The target is the molybdopterin synthase sulfur carrier subunit from Planctomycetota.

Target sequence: MQDNAMQIDPTPLARGNATLRISLFAGMADLAGCRAVEIEWAGGSVALLRSSLAAALPAIEPLLGRSAVAVGGVYATNEATVPCDAEVAIIPPVSGG

Starting nanobody, numbered sequentially along the chain: EVQLQESGGGLVQAGGSLRLSCAASGRTDRILFVGWFRQAPGKEREFVAEIDWRDGGTYYADSVKGRFTISRDNAKNTVYLQMNSLKPEDTAVYYCAAAVALRIVRHYWGQGTQVTVSS

Folding the sequences together gives this model.
Amino acid sequence: MQDNAMQIDPTPLARGNATLRISLFAGMADLAGCRAVEIEWAGGSVALLRSSLAAALPAIEPLLGRSAVAVGGVYATNEATVPCDAEVAIIPPVSGG
Amino acid sequence: EVQLQESGGGLVQAGGSLRLSCAASGRTDRILFVGWFRQAPGKEREFVAEIDWRDGGTYYADSVKGRFTISRDNAKNTVYLQMNSLKPEDTAVYYCAAAVALRIVRHYWGQGTQVTVSS
Repeated sequence: MQDNAMQIDPTPLARGNATLRISLFAGMADLAGCRAVEIEWAGGSVALLRSSLAAALPAIEPLLGRSAVAVGGVYATNEATVPCDAEVAIIPPVSGG
Repeated sequence: EVQLQESGGGLVQAGGSLRLSCAASGRTDRILFVGWFRQAPGKEREFVAEIDWRDGGTYYADSVKGRFTISRDNAKNTVYLQMNSLKPEDTAVYYCAAAVALRIVRHYWGQGTQVTVSS
């Protein structure tokens, strides 16, 4: 059917790579100017995830190193693996306290 | 654009070793990480190991920690995966991948090299 061309032919990168939607919370979203960002992601470390975010959104870099990364709702170290279908959030430090 | 060429795959008995190589060429000045993924027949591609191009930090999937070592040739844009204590479940096509910072981060992939571990 002519209406389905877009459904069956993803871009070459989409076929070989997934995109990962990363939620940005609180001051991280303010700094980024968006509440979520998508990056090309095939799997890898939290360390690569942070470097990828810093490269994609230079404005968040100053806060990113002090922010937690949650994978599947659980805080993760830089050595942790982030699968291509992960639920990912960036949670900046809270002020006060 | 980055091009990647893997080599070093082959057939090896369980308990044996192999060393994979990945040569990167083209616009390598914006590489963030280079690493290895693998895909067994009928399974999803999975992360194996990667090395940070800037600081040399290394990262591994739990299934290969202690057995596999990723390293980089200081003089060339070449990454190695030393695979020791190989198991039949390590049998897969191994792909080299580079994460490159353009306007967005983009992944470039090699053609793959077969590793077969016989019991």

Nothing here comes from a binding experiment; all structures and outcomes are predictions.

The first variant is L32I/R54Y/I104R/H107W. Binder L32 and R54 graze target S51, I104 has no consistent partner, and H107 hydrogen-bonds to target E40 and rests on A42. Given these replacements, predicted binding rises, and this becomes the working design. W107 keeps a backbone link to target E40 and spreads over N17, W41, A42 and L48, while I32 meets target L48 and S51. Y54 and R104 make no lasting contact. The broad indole plausibly contributes most, though it is not tested alone.

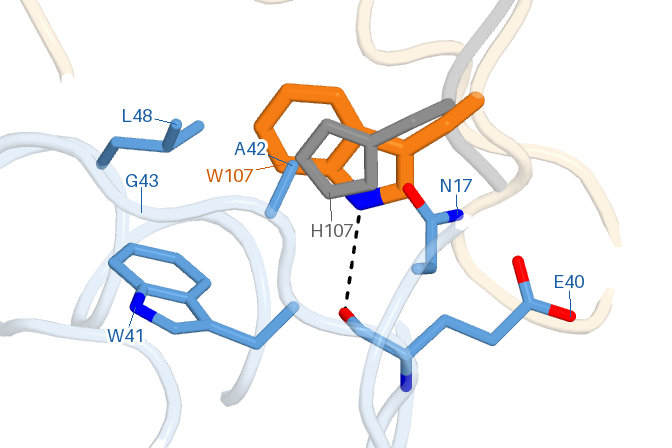
H107W near target E40, W41, A42 and L48, with the old side chain gray, the new one orange and target residues blue. Dashes in these pictures mark polar contacts in a single prediction; the text follows the consensus of the predictions, so the two can differ.

In F33Y/V105A/W107Y, the outgoing F33 lies against target A47 and L48, V105 against target S52, and W107 across the target's E40–A42 stretch. With these replacements, the binder is predicted to bind much worse. No reliable complex emerges, but smaller side chains at 105 and 107 may leave too little surface buried.

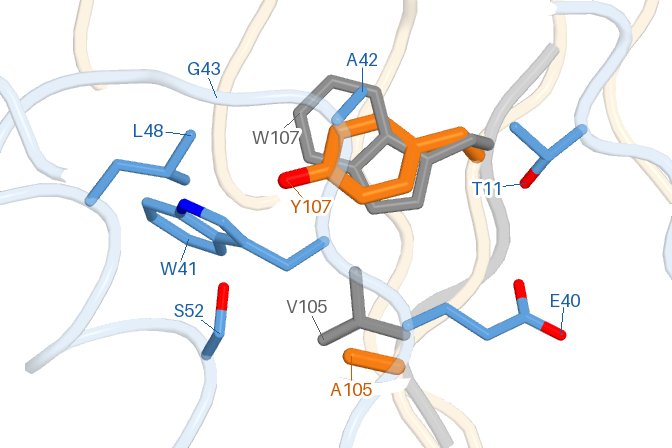
W107Y and V105A near target E40, W41, A42, L48 and S52.

F33Y/E50Y changes the same phenylalanine along with E50, which hydrogen-bonds to the backbone and side chain of target S45. The modelled variant seems a far weaker binder. Its placement is uncertain; a bulky phenol is probably a poor substitute for a carboxylate that can accept hydrogen bonds through both oxygens.

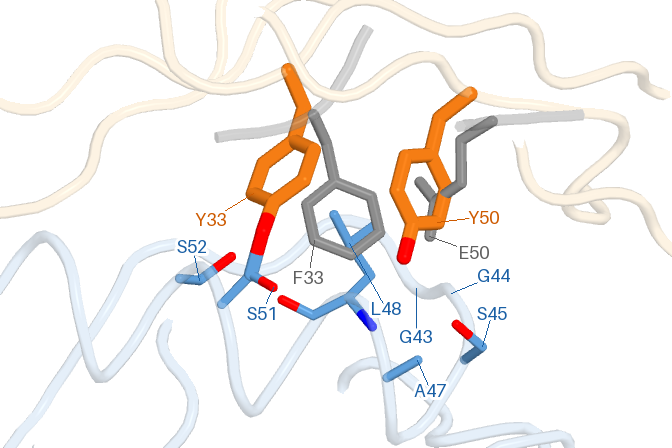
E50Y and F33Y near target S45, A47 and L48.

V105N/R106N alters CDR3, where V105 touches target S52 and R106 forms a salt bridge with target E40. The predicted interaction suffers. N105 gains a hydrogen bond to target S52, but N106 hardly reaches E40, so the new bond apparently cannot make up for the lost charge pair and nonpolar side chain.

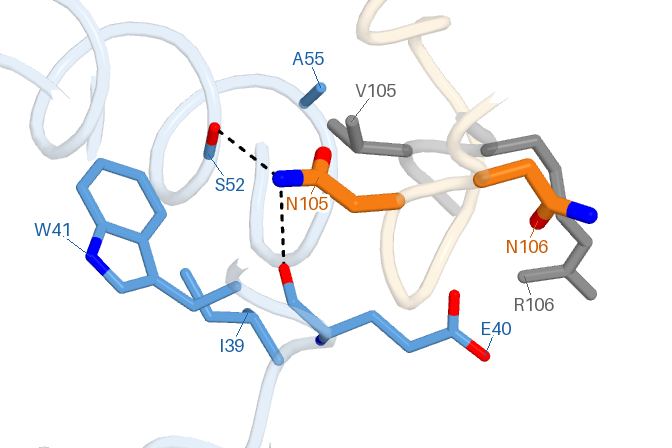
V105N and R106N near target E40 and S52.

I32L/F33G acts on CDR1, where I32 contacts target L48 and S51 and F33 covers target A47 and L48. With this pair, computed binding improves, giving a new working design. L32 lies farther along the target helix, on S52 and A55, and G33 only brushes L48. Removing the ring may let the loop settle differently against the helix, though the two effects cannot be separated.

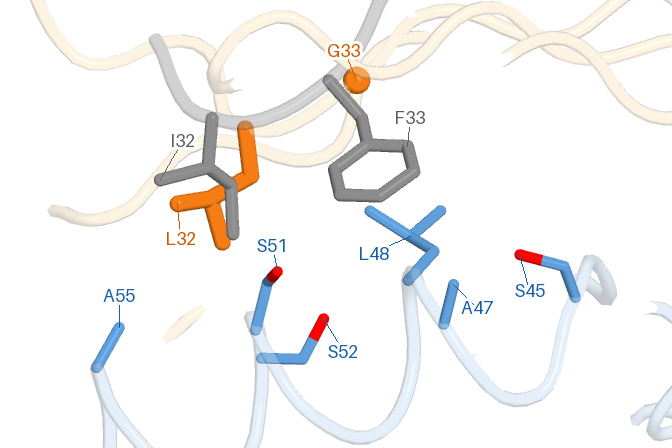
I32L and F33G near target A47, L48, S51, S52 and A55.

Next comes G33S/E50Y/D52E. Binder G33 skims target L48, E50 holds target S45, and D52 lightly touches target S45, A47 and L48. Predicted binding drops sharply, and the model cannot place the binder with confidence. All three side chains grow near the start of the target helix, so crowding and loss of the carboxylate at 50 are both candidates.

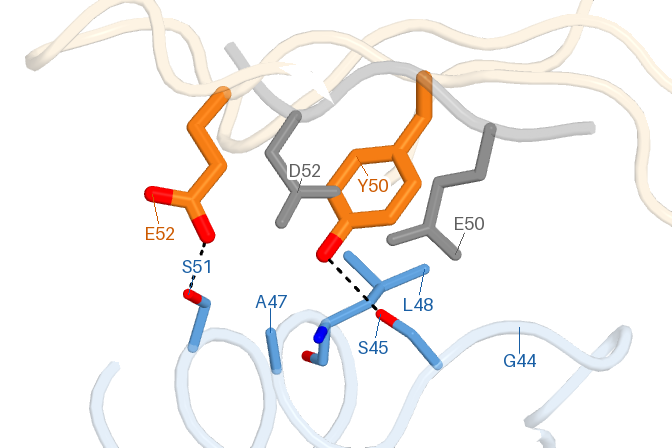
E50Y and D52E near target S45, A47, L48 and S51.

E50K/Y59W/V105I replaces the partner of target S45, the valine on target S52, and Y59, which lies over target S45, A47 and E79. The resulting binder is expected to bind far worse. No dependable pose is found. Lysine's ammonium group cannot accept hydrogen bonds as glutamate does, which makes it a reasonable suspect.

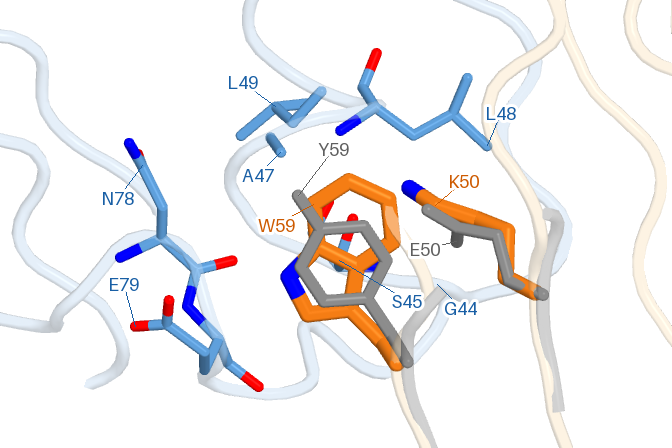
Y59W and E50K, laid onto the earlier design's pose, near target S45, A47, N78 and E79.

L32R/Y59W/V105L changes the leucine on target S52 and A55, the tyrosine beside target E79 and the valine on target S52. In the model, this appears a much weaker binder, with no well-defined docking. E50 is intact, so keeping it is not enough. Charge at 32 or extra bulk at 59 or 105 could be responsible.

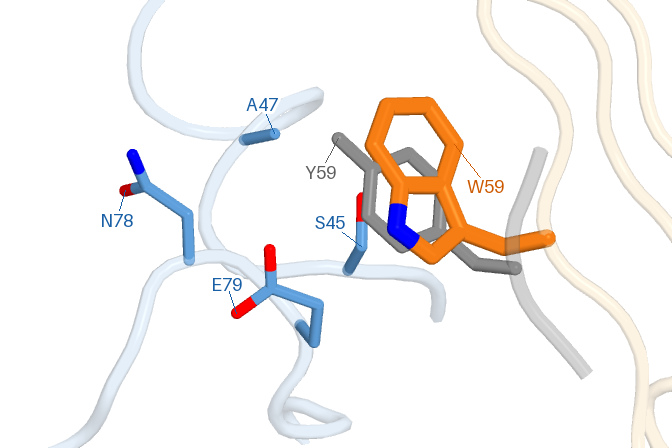
Y59W near target S45, A47, N78 and E79.

Y59I/A101V/W107D removes the tyrosine from target S45, A47 and E79, the alanine that just reaches target A55, and the tryptophan spanning target E40–A42 and L48. The computed interaction suffers badly. The binding mode is unresolved, but aspartate would give up the indole's broad packing and put negative charge near target E40.

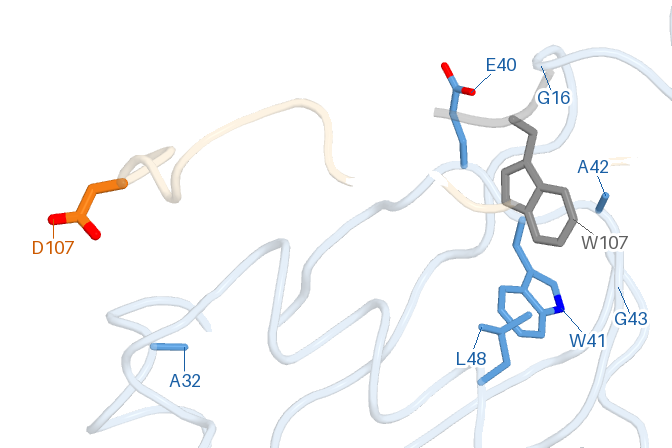
W107D, laid onto the earlier design's pose, near target E40, W41, A42 and L48.

D52R/V105P involves binder D52, at the fringe of target S45, A47 and L48, and V105, on target S52. With these replacements, predicted binding weakens. Yet R52 packs against target A47 and L48, P105 reaches target I39, S52 and A56, and binder Y59 hydrogen-bonds to target T81. Binder L32 does lose target A55, and proline may constrain CDR3, but the contacts offer no clear explanation.

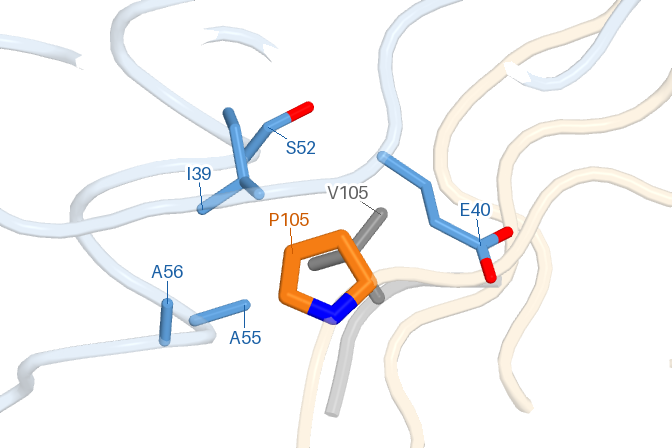
V105P near target I39, S52 and A56.

L32F/Y59R replaces the leucine against target S52 and A55 and the tyrosine over target S45, A47 and E79. Modelled binding drops. F32 adds target S51 to its contacts, and R59 forms a salt bridge with target E79 but leaves S45. An exposed charge pair may be worth less than the tyrosine's packing, although F32 could share the blame.

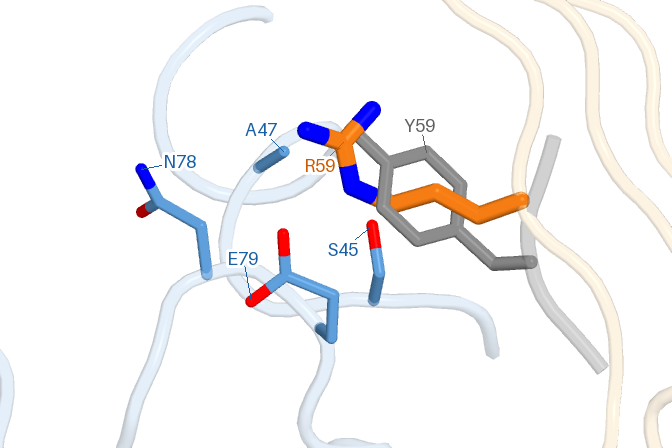
Y59R near target S45, A47 and E79.

L32R/E50W/A101L changes the leucine on target S52 and A55, the glutamate bonded to target S45 and the alanine near target A55. The binder is expected to bind much worse, and no credible complex forms in the model. Tryptophan cannot supply the acceptors lost at 50, and arginine at 32 again accompanies a large loss.

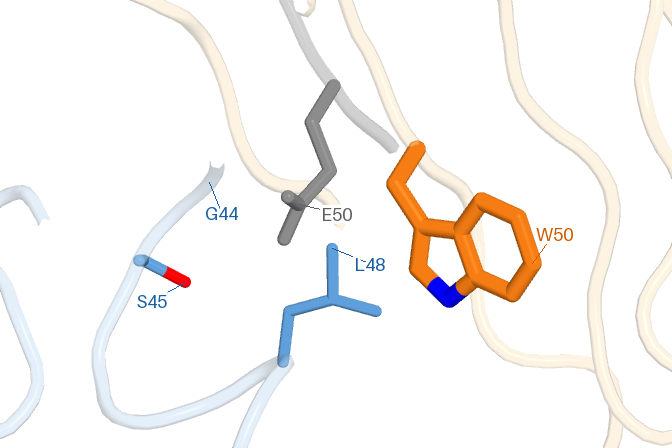
E50W near target G44, S45 and L48.

E50Y/R106Q removes two charges, the glutamate holding target S45 and the arginine paired with target E40. This seems a far weaker binder in the prediction, with no settled orientation. Losing R106 in V105N/R106N costs less, which points toward position 50 as the larger problem.

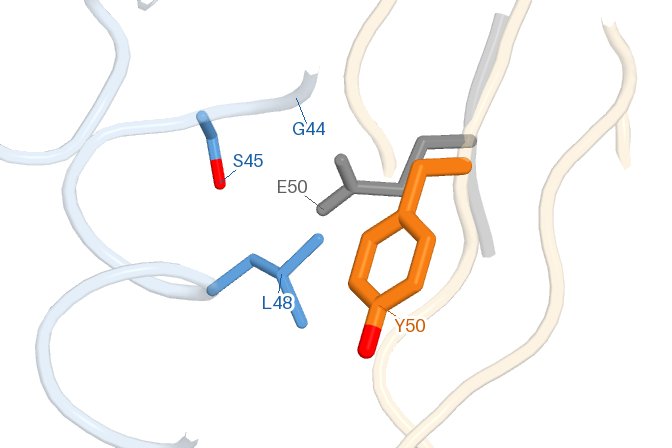
E50Y near target G44, S45 and L48.

L32F/G33D enlarges the leucine on target S52 and A55 and the glycine beside target L48. The predicted interaction suffers severely, and the pose becomes unreliable. Since F32 still docks in L32F/Y59R, aspartate is the likelier cause, perhaps because it brings a charge against nonpolar target L48.

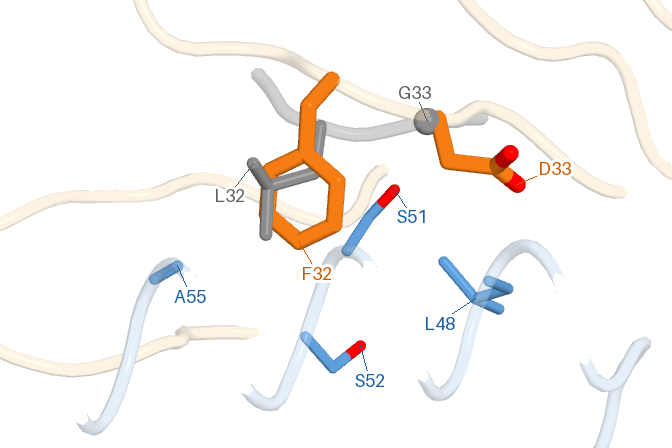
L32F and G33D near target L48, S51, S52 and A55.

L32F/D52N/Y59L replaces that leucine again, together with the aspartate skirting target S45, A47 and L48 and the tyrosine over target S45, A47 and E79. Computed binding weakens greatly. The binder still docks: F32 covers target L48, S51, S52 and A55, N52 hydrogen-bonds to target S51, and L59 keeps target S45 and E79 but loses A47. Giving up the tyrosine may matter, but these contacts do not account for so large a fall.

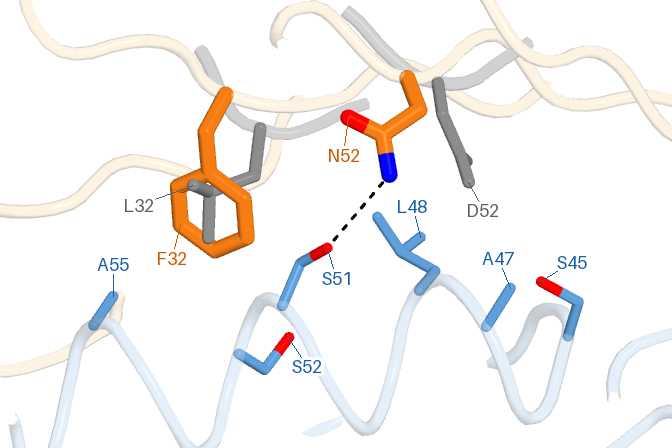
L32F and D52N near target L48, S51, S52 and A55.

L32M/G33I/V105Y/R106Y changes the CDR1 residues facing target L48, S52 and A55, the valine on target S52 and the arginine bridging to target E40. Predicted binding drops steeply, leaving no trustworthy pose. Added bulk in both loops could obstruct the approach to the helix, and tyrosine cannot form the salt bridge.

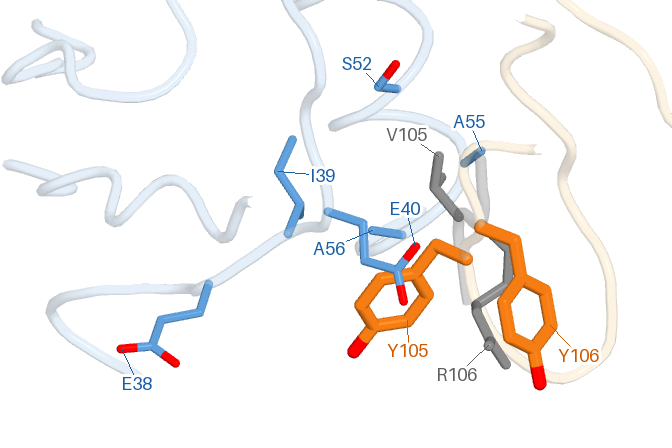
V105Y and R106Y, laid onto the earlier design's pose, near target I39, E40, S52 and A55.

In L32I/E50D/A101L, the outgoing leucine rests on target S52 and A55, the glutamate bonds to target S45, and the alanine scarcely meets target A55. With these replacements, the binder is predicted to bind better, and they are carried forward. D50 preserves the hydrogen bonds to target S45, I32 covers target S51, S52 and A55, and L101 packs against A55. Binder D52 gains a hydrogen bond to target S51, and V105 shifts to target I39. A shorter carboxylate may allow a closer fit while the aliphatic side chains cover the helix, but their shares are unknown.

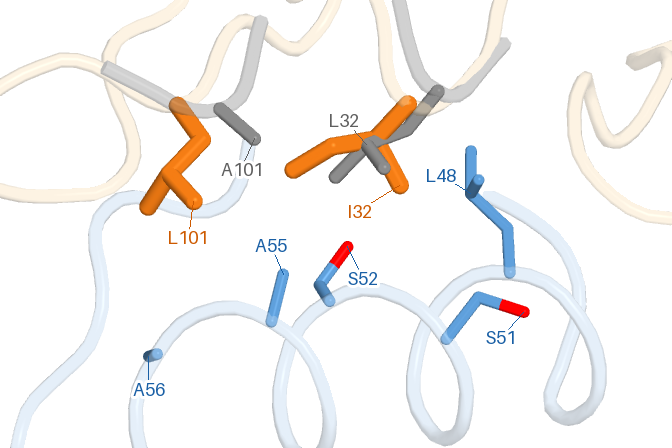
L32I and A101L near target S51, S52 and A55.

This variant is the best overall, predicted to bind far better than the start and with a confidently modelled interface. It carries L32I/F33G/E50D/R54Y/A101L/I104R/H107W.

Final sequence: EVQLQESGGGLVQAGGSLRLSCAASGRTDRIIGVGWFRQAPGKEREFVADIDWYDGGTYYADSVKGRFTISRDNAKNTVYLQMNSLKPEDTAVYYCAAAVLLRRVRWYWGQGTQVTVSS

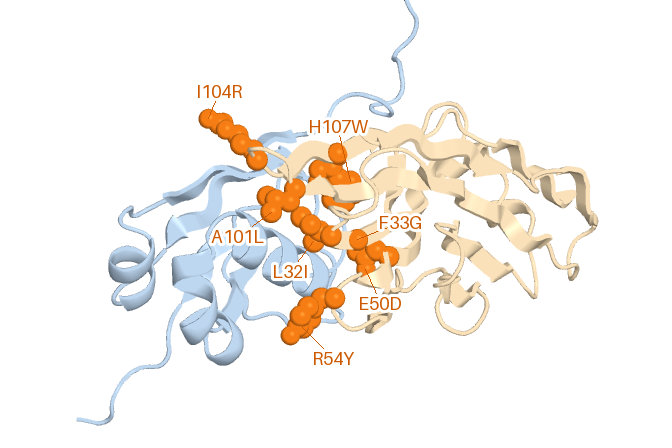
The final complex, with the target pale blue, the binder pale orange and side chains that differ from the start as orange spheres.

For this target, the predictions favor a carboxylate at binder position 50 to hydrogen-bond with target S45, tryptophan at 107 across target E40–A42 and L48, and arginine at 106 to pair with target E40. They favor aliphatic side chains at 32 and 101 against the target helix around A55, glycine at 33, aspartate at 52, valine at 105, and tyrosine at 59 over target S45, A47, N78 and E79. Binder framework residues F37, R45, F47 and W109 also contact the target but are never varied, while Y54 and R104 show no clear role.

The predictions disfavor aromatic or positive residues at 50, charge at 32 or 33, phenylalanine at 32, and giving up Y59, R106 or W107, though each of these is seen only alongside other replacements. A new hydrogen bond or salt bridge does not by itself ensure better predicted binding.